The target is a thioesterase from Gammaproteobacteria, and the binder is a minibinder of 63 residues.

Target sequence: MTDFKSIFPYVPPKFFVTHEMCDQNGHMNVAFYLQAFDEHSRDLFEEIGFDEDYLKSGYSCFAIEDSLRYQREFIEGDEIRSMFRIHDFSHKLIHVVGVLMDKDEKMSAISETLVVHIDMNTRKASPMPEELLDKVKKVHTHHTTYSIEDIDVRLKINK

Starting binder sequence: MIYFRKVHVEYLDSDGELVKADGYAPFKNDIVLALRISEDEYLAIYKNGEQKIYKKEDLLKLF

The two are predicted to dock like this:
């Protein structure tokens, strides 16, 4: 398999499983996997252009659908490394794929999220402004230099 | 208008059996994830780890 950083080029800072993330057996709760993906992908979106100025201009983006596949458990104190890829997009949607790895880069979870561009005045899906769409396209081109290979992708954007 | 998203979860239970569950994840809510456990019931998981069962209609009112 191609190196994971080649497949998922956006690599936010590592983090650790806290006591509050765990069930009574000391294993990270599935709900906190989702929260981890949300938290650590947020900076990627901000770097693309989904930032405070963008929000002030009357737009936003929201996750509308996730697929989360939990493959290996994390326990309290474990190091978690996340990596993300802008896998696909349309005028209104972004498909982001992320993985959680342990300190040895063994895959523990995979997440897919469909994110919709929203006009906050109407609170409805709207096409991205061309400048923002161009930024998304550039990041997508960079992120998909390598194929996703054997990683199972469940969600898709209907074009 | 957009207060939550659809979620599809797969994991292995303690017996090694694959579990698939559909549910919802609300935005800016004390509930982090709510997974369907029967035809009309959802297991809601809170930020503090507490879990409660709701009927769908009652659950969606909390969002």
């Amino acid at each position: 398999m191609t190196d994971f950083k080649s497949i998922f080029p956006y690599v936010p800072p590592k983090f650790f499983v806290t006591h509050e993330m765990c069930d009574q057996n000391g294993h990270m709760n599935v709900a906190f996997y989702l929260q981890a993906f949300d938290e650590h992908s947020r900076d990627l979106f901000e770097e693309i252009g989904f930032d405070e100025d963008y929000l002030k201009s009357g737009y936003s983006c929201f996750a509308i659908e996730d697929s989360l596949r939990y493959q290996r458990e994390f326990i309290e104190g474990d190091e978690i490394r996340s990596m993300f890829r802008i896998h696909d997009f349309s005028h209104k949607l972004i498909h982001v794929v992320g993985v959680l790895m342990d300190k040895d880069e063994k895959m523990s979870a995979i997440s897919e999220t469909l994110v919709v561009h929203i006009d906050m005045n109407t609170r409805k899906a709207s096409p991205m402004p061309e400048e923002l769409l161009d930024k998304v396209k550039k990041v997508h081109t960079h992120h998909t230099t390598y194929s996703i290979e054997d990683i199972d992708v469940r969600l898709k954007i209907n074009k | 208008m957009i207060y939550f998203r659809k979620v599809h979860v797969e994991y292995l239970d303690s017996d090694g059996e694959l579990v698939k569950a559909d549910g919802y994840a609300p935005f800016k809510n004390d509930i982090v994830l709510a997974l369907r456990i029967s035809e009309d019931e959802y297991l809601a998981i809170y930020k503090n780890g507490e879990q409660k069962i709701y009927k769908k209609e009652d659950l969606l009112k909390l969002f």

Every structure and every outcome described here was computed, not measured in a laboratory.

## Candidate 1: positions 5 and 11

The starting binder served as the first working design. This candidate carried two swaps on the binder's first strand: R to Y at position 5 and Y to N at position 11. R5 had formed salt bridges with the target's D38 and D66 and lain against L34, A63 and I64. Y11 had rested on the target's Y70.

The candidate ranked far worse, and the working design stayed as it was. The model gave no dependable placement for either new side chain, so there are no new contacts to read. Losing the positive charge that faced two target acids probably hurt, but the pair cannot be split into separate effects.

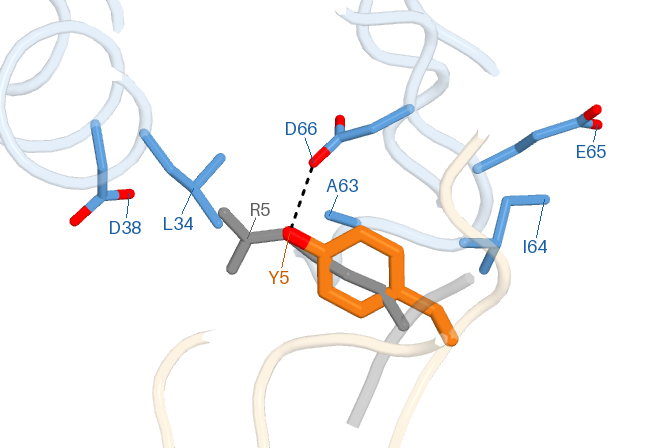
Close-up of the swap from R to Y at position 5, with the old side chain gray, the new one orange and the target's L34, D38, A63, I64, E65 and D66 blue. Throughout, dashed lines are the polar contacts of just the one model drawn; the discussion ignores those that don't recur across predictions.

## Candidate 2: position 5

Here a single swap, R to Q at position 5, was made on the working design. The arginine it replaced was the same one that paired with the target's D38 and D66.

This candidate ranked worse, so the swap was dropped. Q5 still lay against the target's A63, I64 and D66 and formed a hydrogen bond to D66, but both salt bridges were gone, as was the contact with L34. A few contacts elsewhere shifted too. Glutamine is polar but uncharged, which likely makes it a weaker partner for two acidic residues.

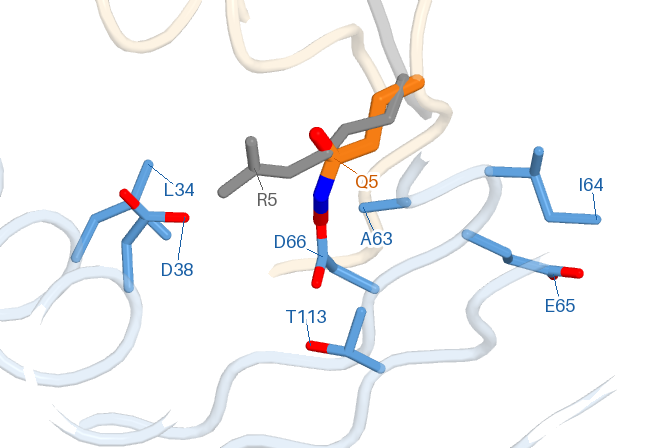
Close-up of the swap from R to Q at position 5, with the target's L34, D38, A63, I64, E65, D66 and T113 drawn.

## Candidate 3: positions 8 and 47

Two swaps came together: H to L at position 8, on the first strand, and K to R at position 47, in a loop. H8 had formed a hydrogen bond to the target's E65 and lain against it, while its backbone bonded to D66 and L68. K47 had made only a faint contact with the target's F32.

The result ranked worse, and neither swap was kept. The model did not settle on a trustworthy position for either new residue. Leucine cannot hydrogen-bond to E65 through its side chain, a plausible part of the drop, though the arginine at position 47 may have contributed.

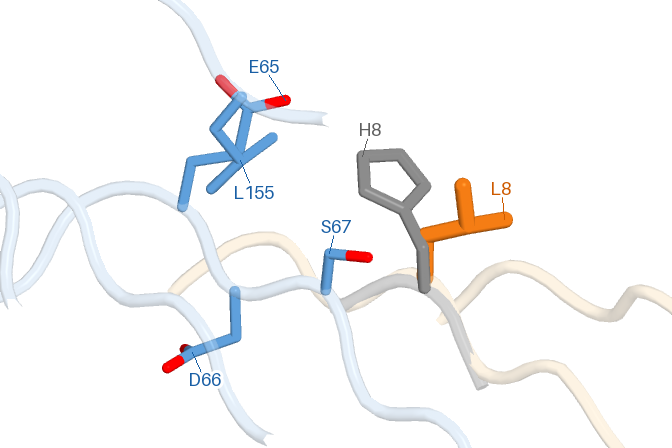
Close-up of the swap from H to L at position 8, with the target's E65, D66, S67 and L155 drawn.

## Candidate 4: position 2

The next swap was I to V at position 2, in the loop before the first strand. The isoleucine had rested on the target's F62.

This one ranked about the same as the working design and was not carried forward. V2 no longer held a lasting contact with the target. Valine is slightly smaller than isoleucine, which may explain the lost touch, and the level ranking suggests that this contact mattered little to the prediction.

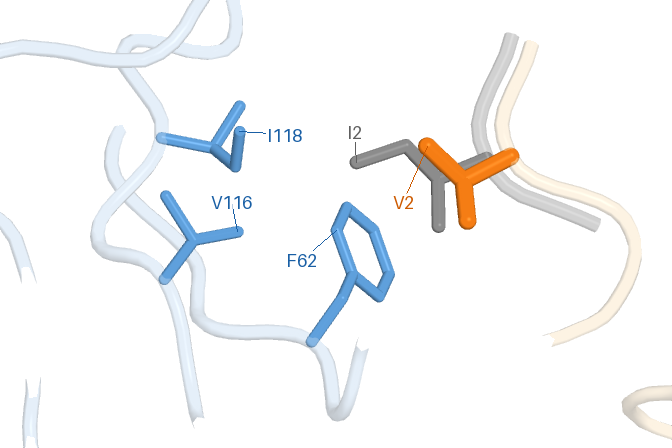
Close-up of the swap from I to V at position 2, with the target's F62, V116 and I118 drawn.

## Candidate 5: position 47

Loop position 47 came up again, this time alone, with K to S. The lysine had only grazed the target's F32.

The ranking came out about level, and the working design did not change. S47 lightly touched the target's F32 and Q35. Elsewhere, the binder's F27 lost its contact with A63, and L33 lost its contact with V30. With so little contact before or after, this side chain was probably a minor player at the interface.

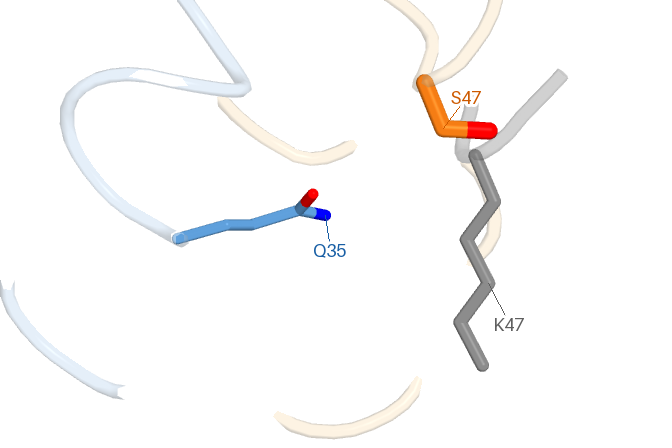
Close-up of the swap from K to S at position 47, with the target's Q35 drawn.

## Candidate 6: position 32

On the binder's third strand, V became I at position 32. The valine had sat against A31 and Q35, both on a helix of the target.

The candidate ranked better and became the new working design. I32 kept both of those contacts and added the target's F32. There were small shifts elsewhere: the binder's V9 now reached V30, I45 reached N29, and R5 lost its contact with L34. Isoleucine is larger than valine and just as greasy, so the likely gain is more nonpolar contact with the helix.

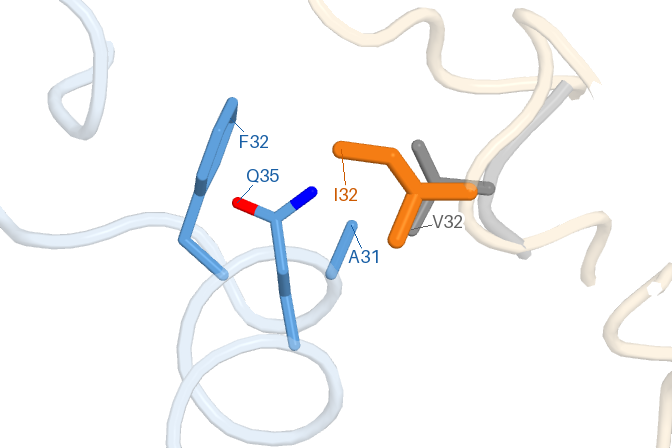
Close-up of the swap from V to I at position 32, with the target's A31, F32 and Q35 drawn.

## Candidate 7: positions 9 and 13

Two first-strand swaps were added to the working design: V to A at position 9 and D to N at position 13. V9 had rested on the target's V30. D13 had brushed against the target's E73.

The pair ranked better, and both swaps were carried forward. A9 made only a slight contact with the target's L68, and N13 had no lasting contact at all, while the binder's neighboring L12 now lay against E73. One possible reason is that removing D13's negative charge eased repulsion with E73. Since the swaps were never tested apart, the share due to each is unknown.

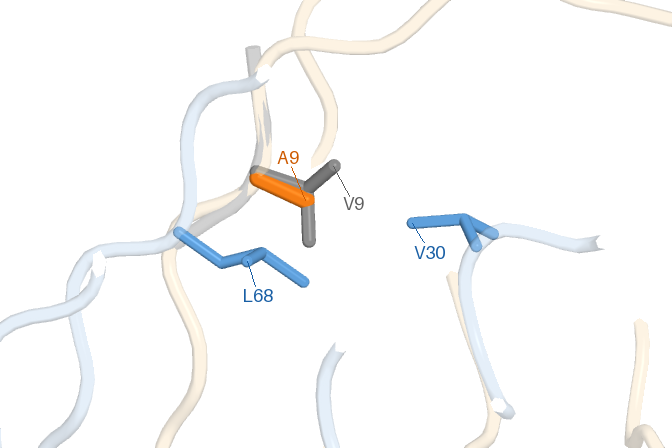
Close-up of the swap from V to A at position 9, with the target's V30 and L68 drawn.

## Candidate 8: positions 7 and 33

This candidate placed two lysines: V to K at position 7, on the first strand, and L to K at position 33, on the third. V7 had lain against the target's D66, and L33 against V30, A31 and L34 on the target's helix.

It ranked far worse, and the working design was kept. Neither lysine was placed with any confidence. A charged side chain is a poor match for the nonpolar group around L33, which may account for part of the fall, but the role of position 7 cannot be separated out.

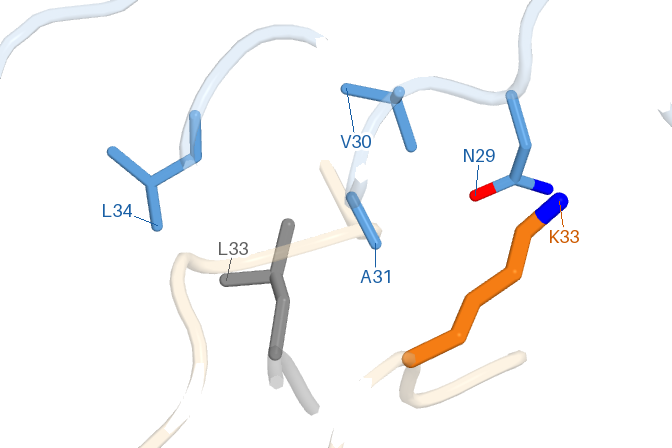
Close-up of the swap from L to K at position 33, the variant laid onto the earlier design's pose, with the target's N29, V30, A31 and L34 drawn.

## Candidate 9: position 8

Position 8 returned by itself, with H to F. In the working design, H8 still formed its hydrogen bond to the target's E65 and lay against that residue.

The swap ranked worse and was set aside. F8 still rested on E65, and its backbone kept the hydrogen bonds with D66 and L68. What disappeared was the side chain's hydrogen bond to E65. Phenylalanine is aromatic like histidine but cannot form that bond, so the polar link is the likeliest loss to matter.

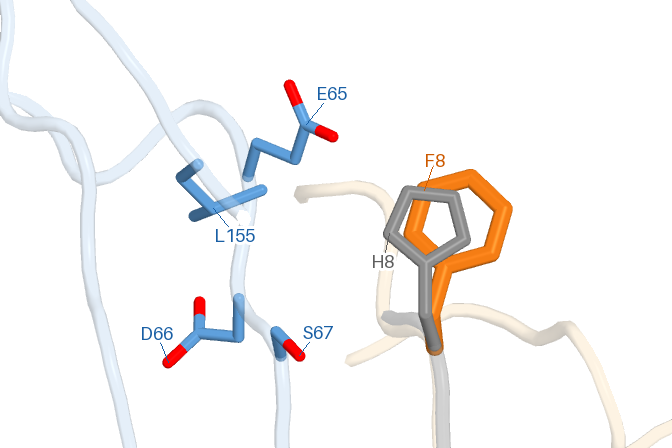
Close-up of the swap from H to F at position 8, with the target's E65, D66, S67 and L155 drawn.

## Candidate 10: positions 11 and 14

Two swaps were made near the end of the first strand: Y to F at position 11 and S to T at position 14, in the loop that follows. Y11 had rested on the target's V30 and Y70, and S14 had lightly touched N25.

The candidate ranked far worse, so neither was kept. F11 held on to Y70 but lost V30, T14 had no lasting contact, and the binder's L12 came away from E73. Tyrosine and phenylalanine differ by a single hydroxyl group, and these modest changes in contact do not explain so large a drop.

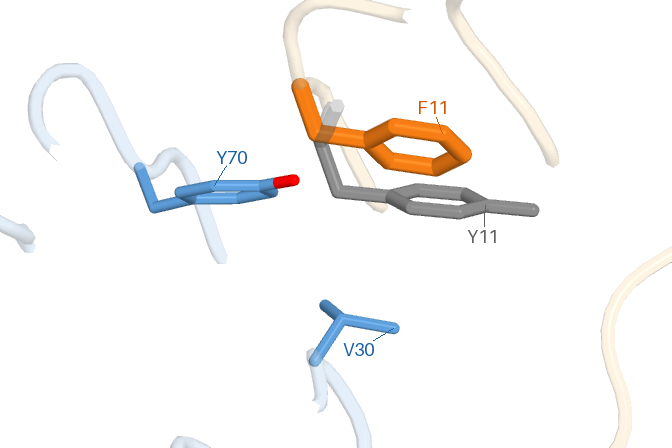
Close-up of the swap from Y to F at position 11, with the target's V30 and Y70 drawn.

## Candidate 11: positions 2 and 27

Two loop positions changed together: I to P at position 2 and F to Y at position 27. I2 had only faint contact with the target's F62 and I118. F27 had lain against F62 and A63.

This pair ranked better and entered the working design. P2 had no lasting contact, but the binder's M1 now rested on F62. Y27 kept both of the phenylalanine's contacts, and its side chain gained a hydrogen bond to the backbone of A63. That added polar link is a likely contributor, though the effect of the proline was not isolated.

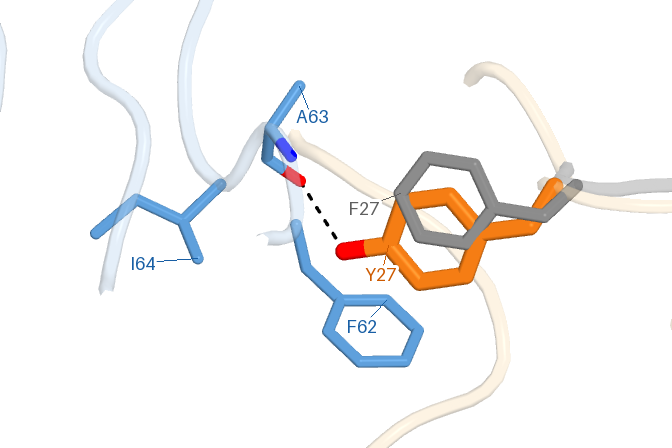
Close-up of the swap from F to Y at position 27, with the target's F62, A63 and I64 drawn.

## Candidate 12: positions 18 and 63

The swaps here were L to F at position 18, on the second strand, and F to L at position 63, the binder's last residue. L18 had barely met the target's Y70, and F63 had no lasting contact with the target.

Together they ranked worse, and the working design stood. Neither F18 nor L63 made a steady contact. The interface offers no clear explanation for the decline.

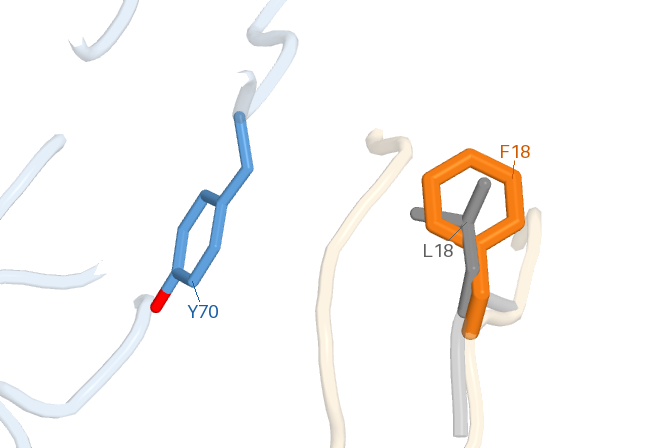
Close-up of the swap from L to F at position 18, with the target's Y70 drawn.

## Candidate 13: positions 5 and 33

This candidate combined R to T at position 5 with L to F at position 33. R5 held the salt bridges to the target's D38 and D66, and L33 sat against V30, A31 and L34.

It ranked far worse, and both swaps were dropped. The side chain of T5 formed a hydrogen bond to the backbone of A63, but the salt bridges were gone. F33 touched V30, L34 and L68 while losing A31. The binder's M1 picked up contacts with M120 and R123, whereas V7, Y11 and L12 each lost one. Threonine's lack of charge probably mattered, but the share due to F33 is unclear.

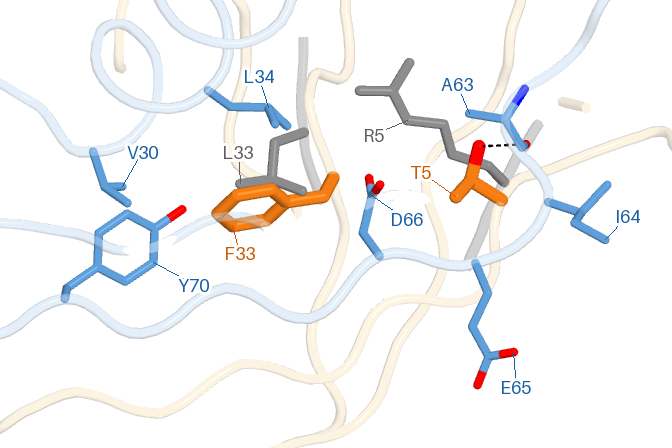
Close-up of the swaps from R to T at position 5 and L to F at position 33, with the target's V30, L34, A63, I64, E65, D66 and Y70 drawn.

## Candidate 14: position 6

A single first-strand swap followed, K to L at position 6. The lysine's backbone formed hydrogen bonds with the target's I64 and D66, and the residue also lay against E65.

The leucine version ranked worse and was not kept. Its backbone hydrogen bonds survived, but the contact with E65 did not. Other contacts moved as well, with the binder's V7 shifting from D66 to L68. Lysine's positive charge suits the acidic E65 in a way that leucine cannot, which is a reasonable explanation for the drop.

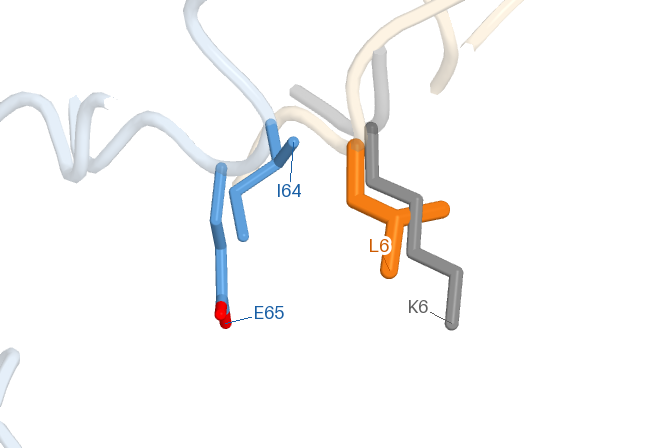
Close-up of the swap from K to L at position 6, with the target's I64 and E65 drawn.

## Candidate 15: positions 7 and 35

Two nonpolar residues were changed: V to A at position 7, on the first strand, and L to I at position 35, on the third. V7 had lain against the target's D66, and L35 against V30.

The pair ranked far worse, leaving the working design unchanged. No reliable placement emerged for either new residue. Alanine is smaller than valine and may have left less contact, but leucine and isoleucine are the same size, and the contacts cannot say which swap did the damage.

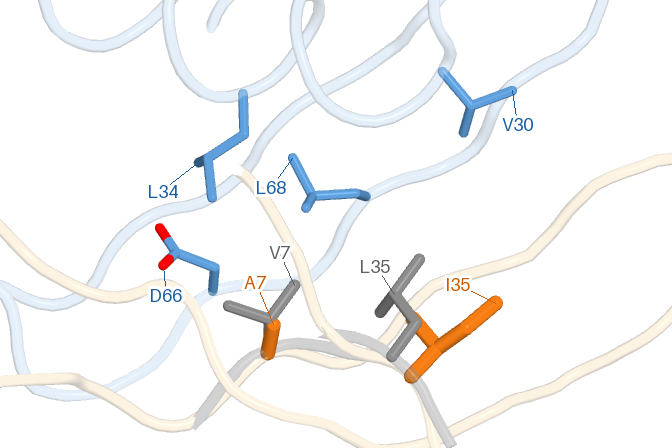
Close-up of the swaps from V to A at position 7 and L to I at position 35, with the target's V30, L34, D66 and L68 drawn.

## Candidate 16: positions 5 and 8

Two of the first strand's polar residues changed at once: R to E at position 5 and H to N at position 8. R5 paired with the target's D38 and D66, while H8 formed its hydrogen bond to E65.

The candidate ranked far worse and was rejected. The model found no convincing placement for E5 or N8. Glutamate puts a negative charge where the target already has D38 and D66, so repulsion is a likely cause, with N8's part unresolved.

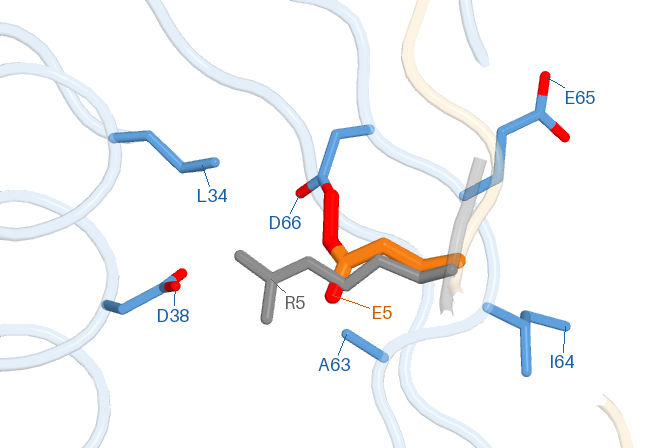
Close-up of the swap from R to E at position 5, with the target's L34, D38, A63, I64, E65 and D66 drawn.

## The final design

The last working design, the one left by candidate 11, was the best overall, and it ranked far better than the start. It carries P2, A9, N13, Y27 and I32.

Final binder sequence: MPYFRKVHAEYLNSDGELVKADGYAPYKNDIILALRISEDEYLAIYKNGEQKIYKKEDLLKLF

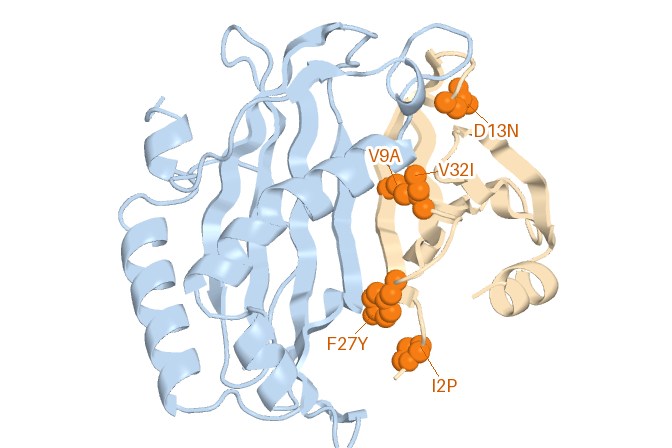
The whole final complex, with the target pale blue, the binder pale orange and the side chains that differ from the start shown as orange spheres.

## What this target wants from a binder

The predictions favor a first strand that pairs with the target's edge through its backbone and offers positive or polar side chains to its acids. Position 5 wants arginine, facing D38 and D66. Glutamine alone ranked worse there, and tyrosine, threonine and glutamate all ranked far worse in pairs. Position 6 favors lysine near E65. Position 8 favors histidine, since phenylalanine alone lost the hydrogen bond to E65 and ranked worse; leucine and asparagine also fell short, each alongside another swap.

The third strand should offer nonpolar side chains to the helix around V30, A31 and L34. Isoleucine at position 32 is the clearest gain, having been tested alone. Leucine at position 33 is the safer choice, though lysine and phenylalanine were tried there only in pairs. Keeping V7, Y11 and L35 is also prudent, with the same doubt about paired swaps.

In the loops, tyrosine at position 27 looks promising beside F62 and A63, though it arrived with proline at position 2. Positions 2 and 47 tolerated a modest swap when tested alone. Above all, avoid placing negative charge near D38 and D66, or giving up the arginine that faces them.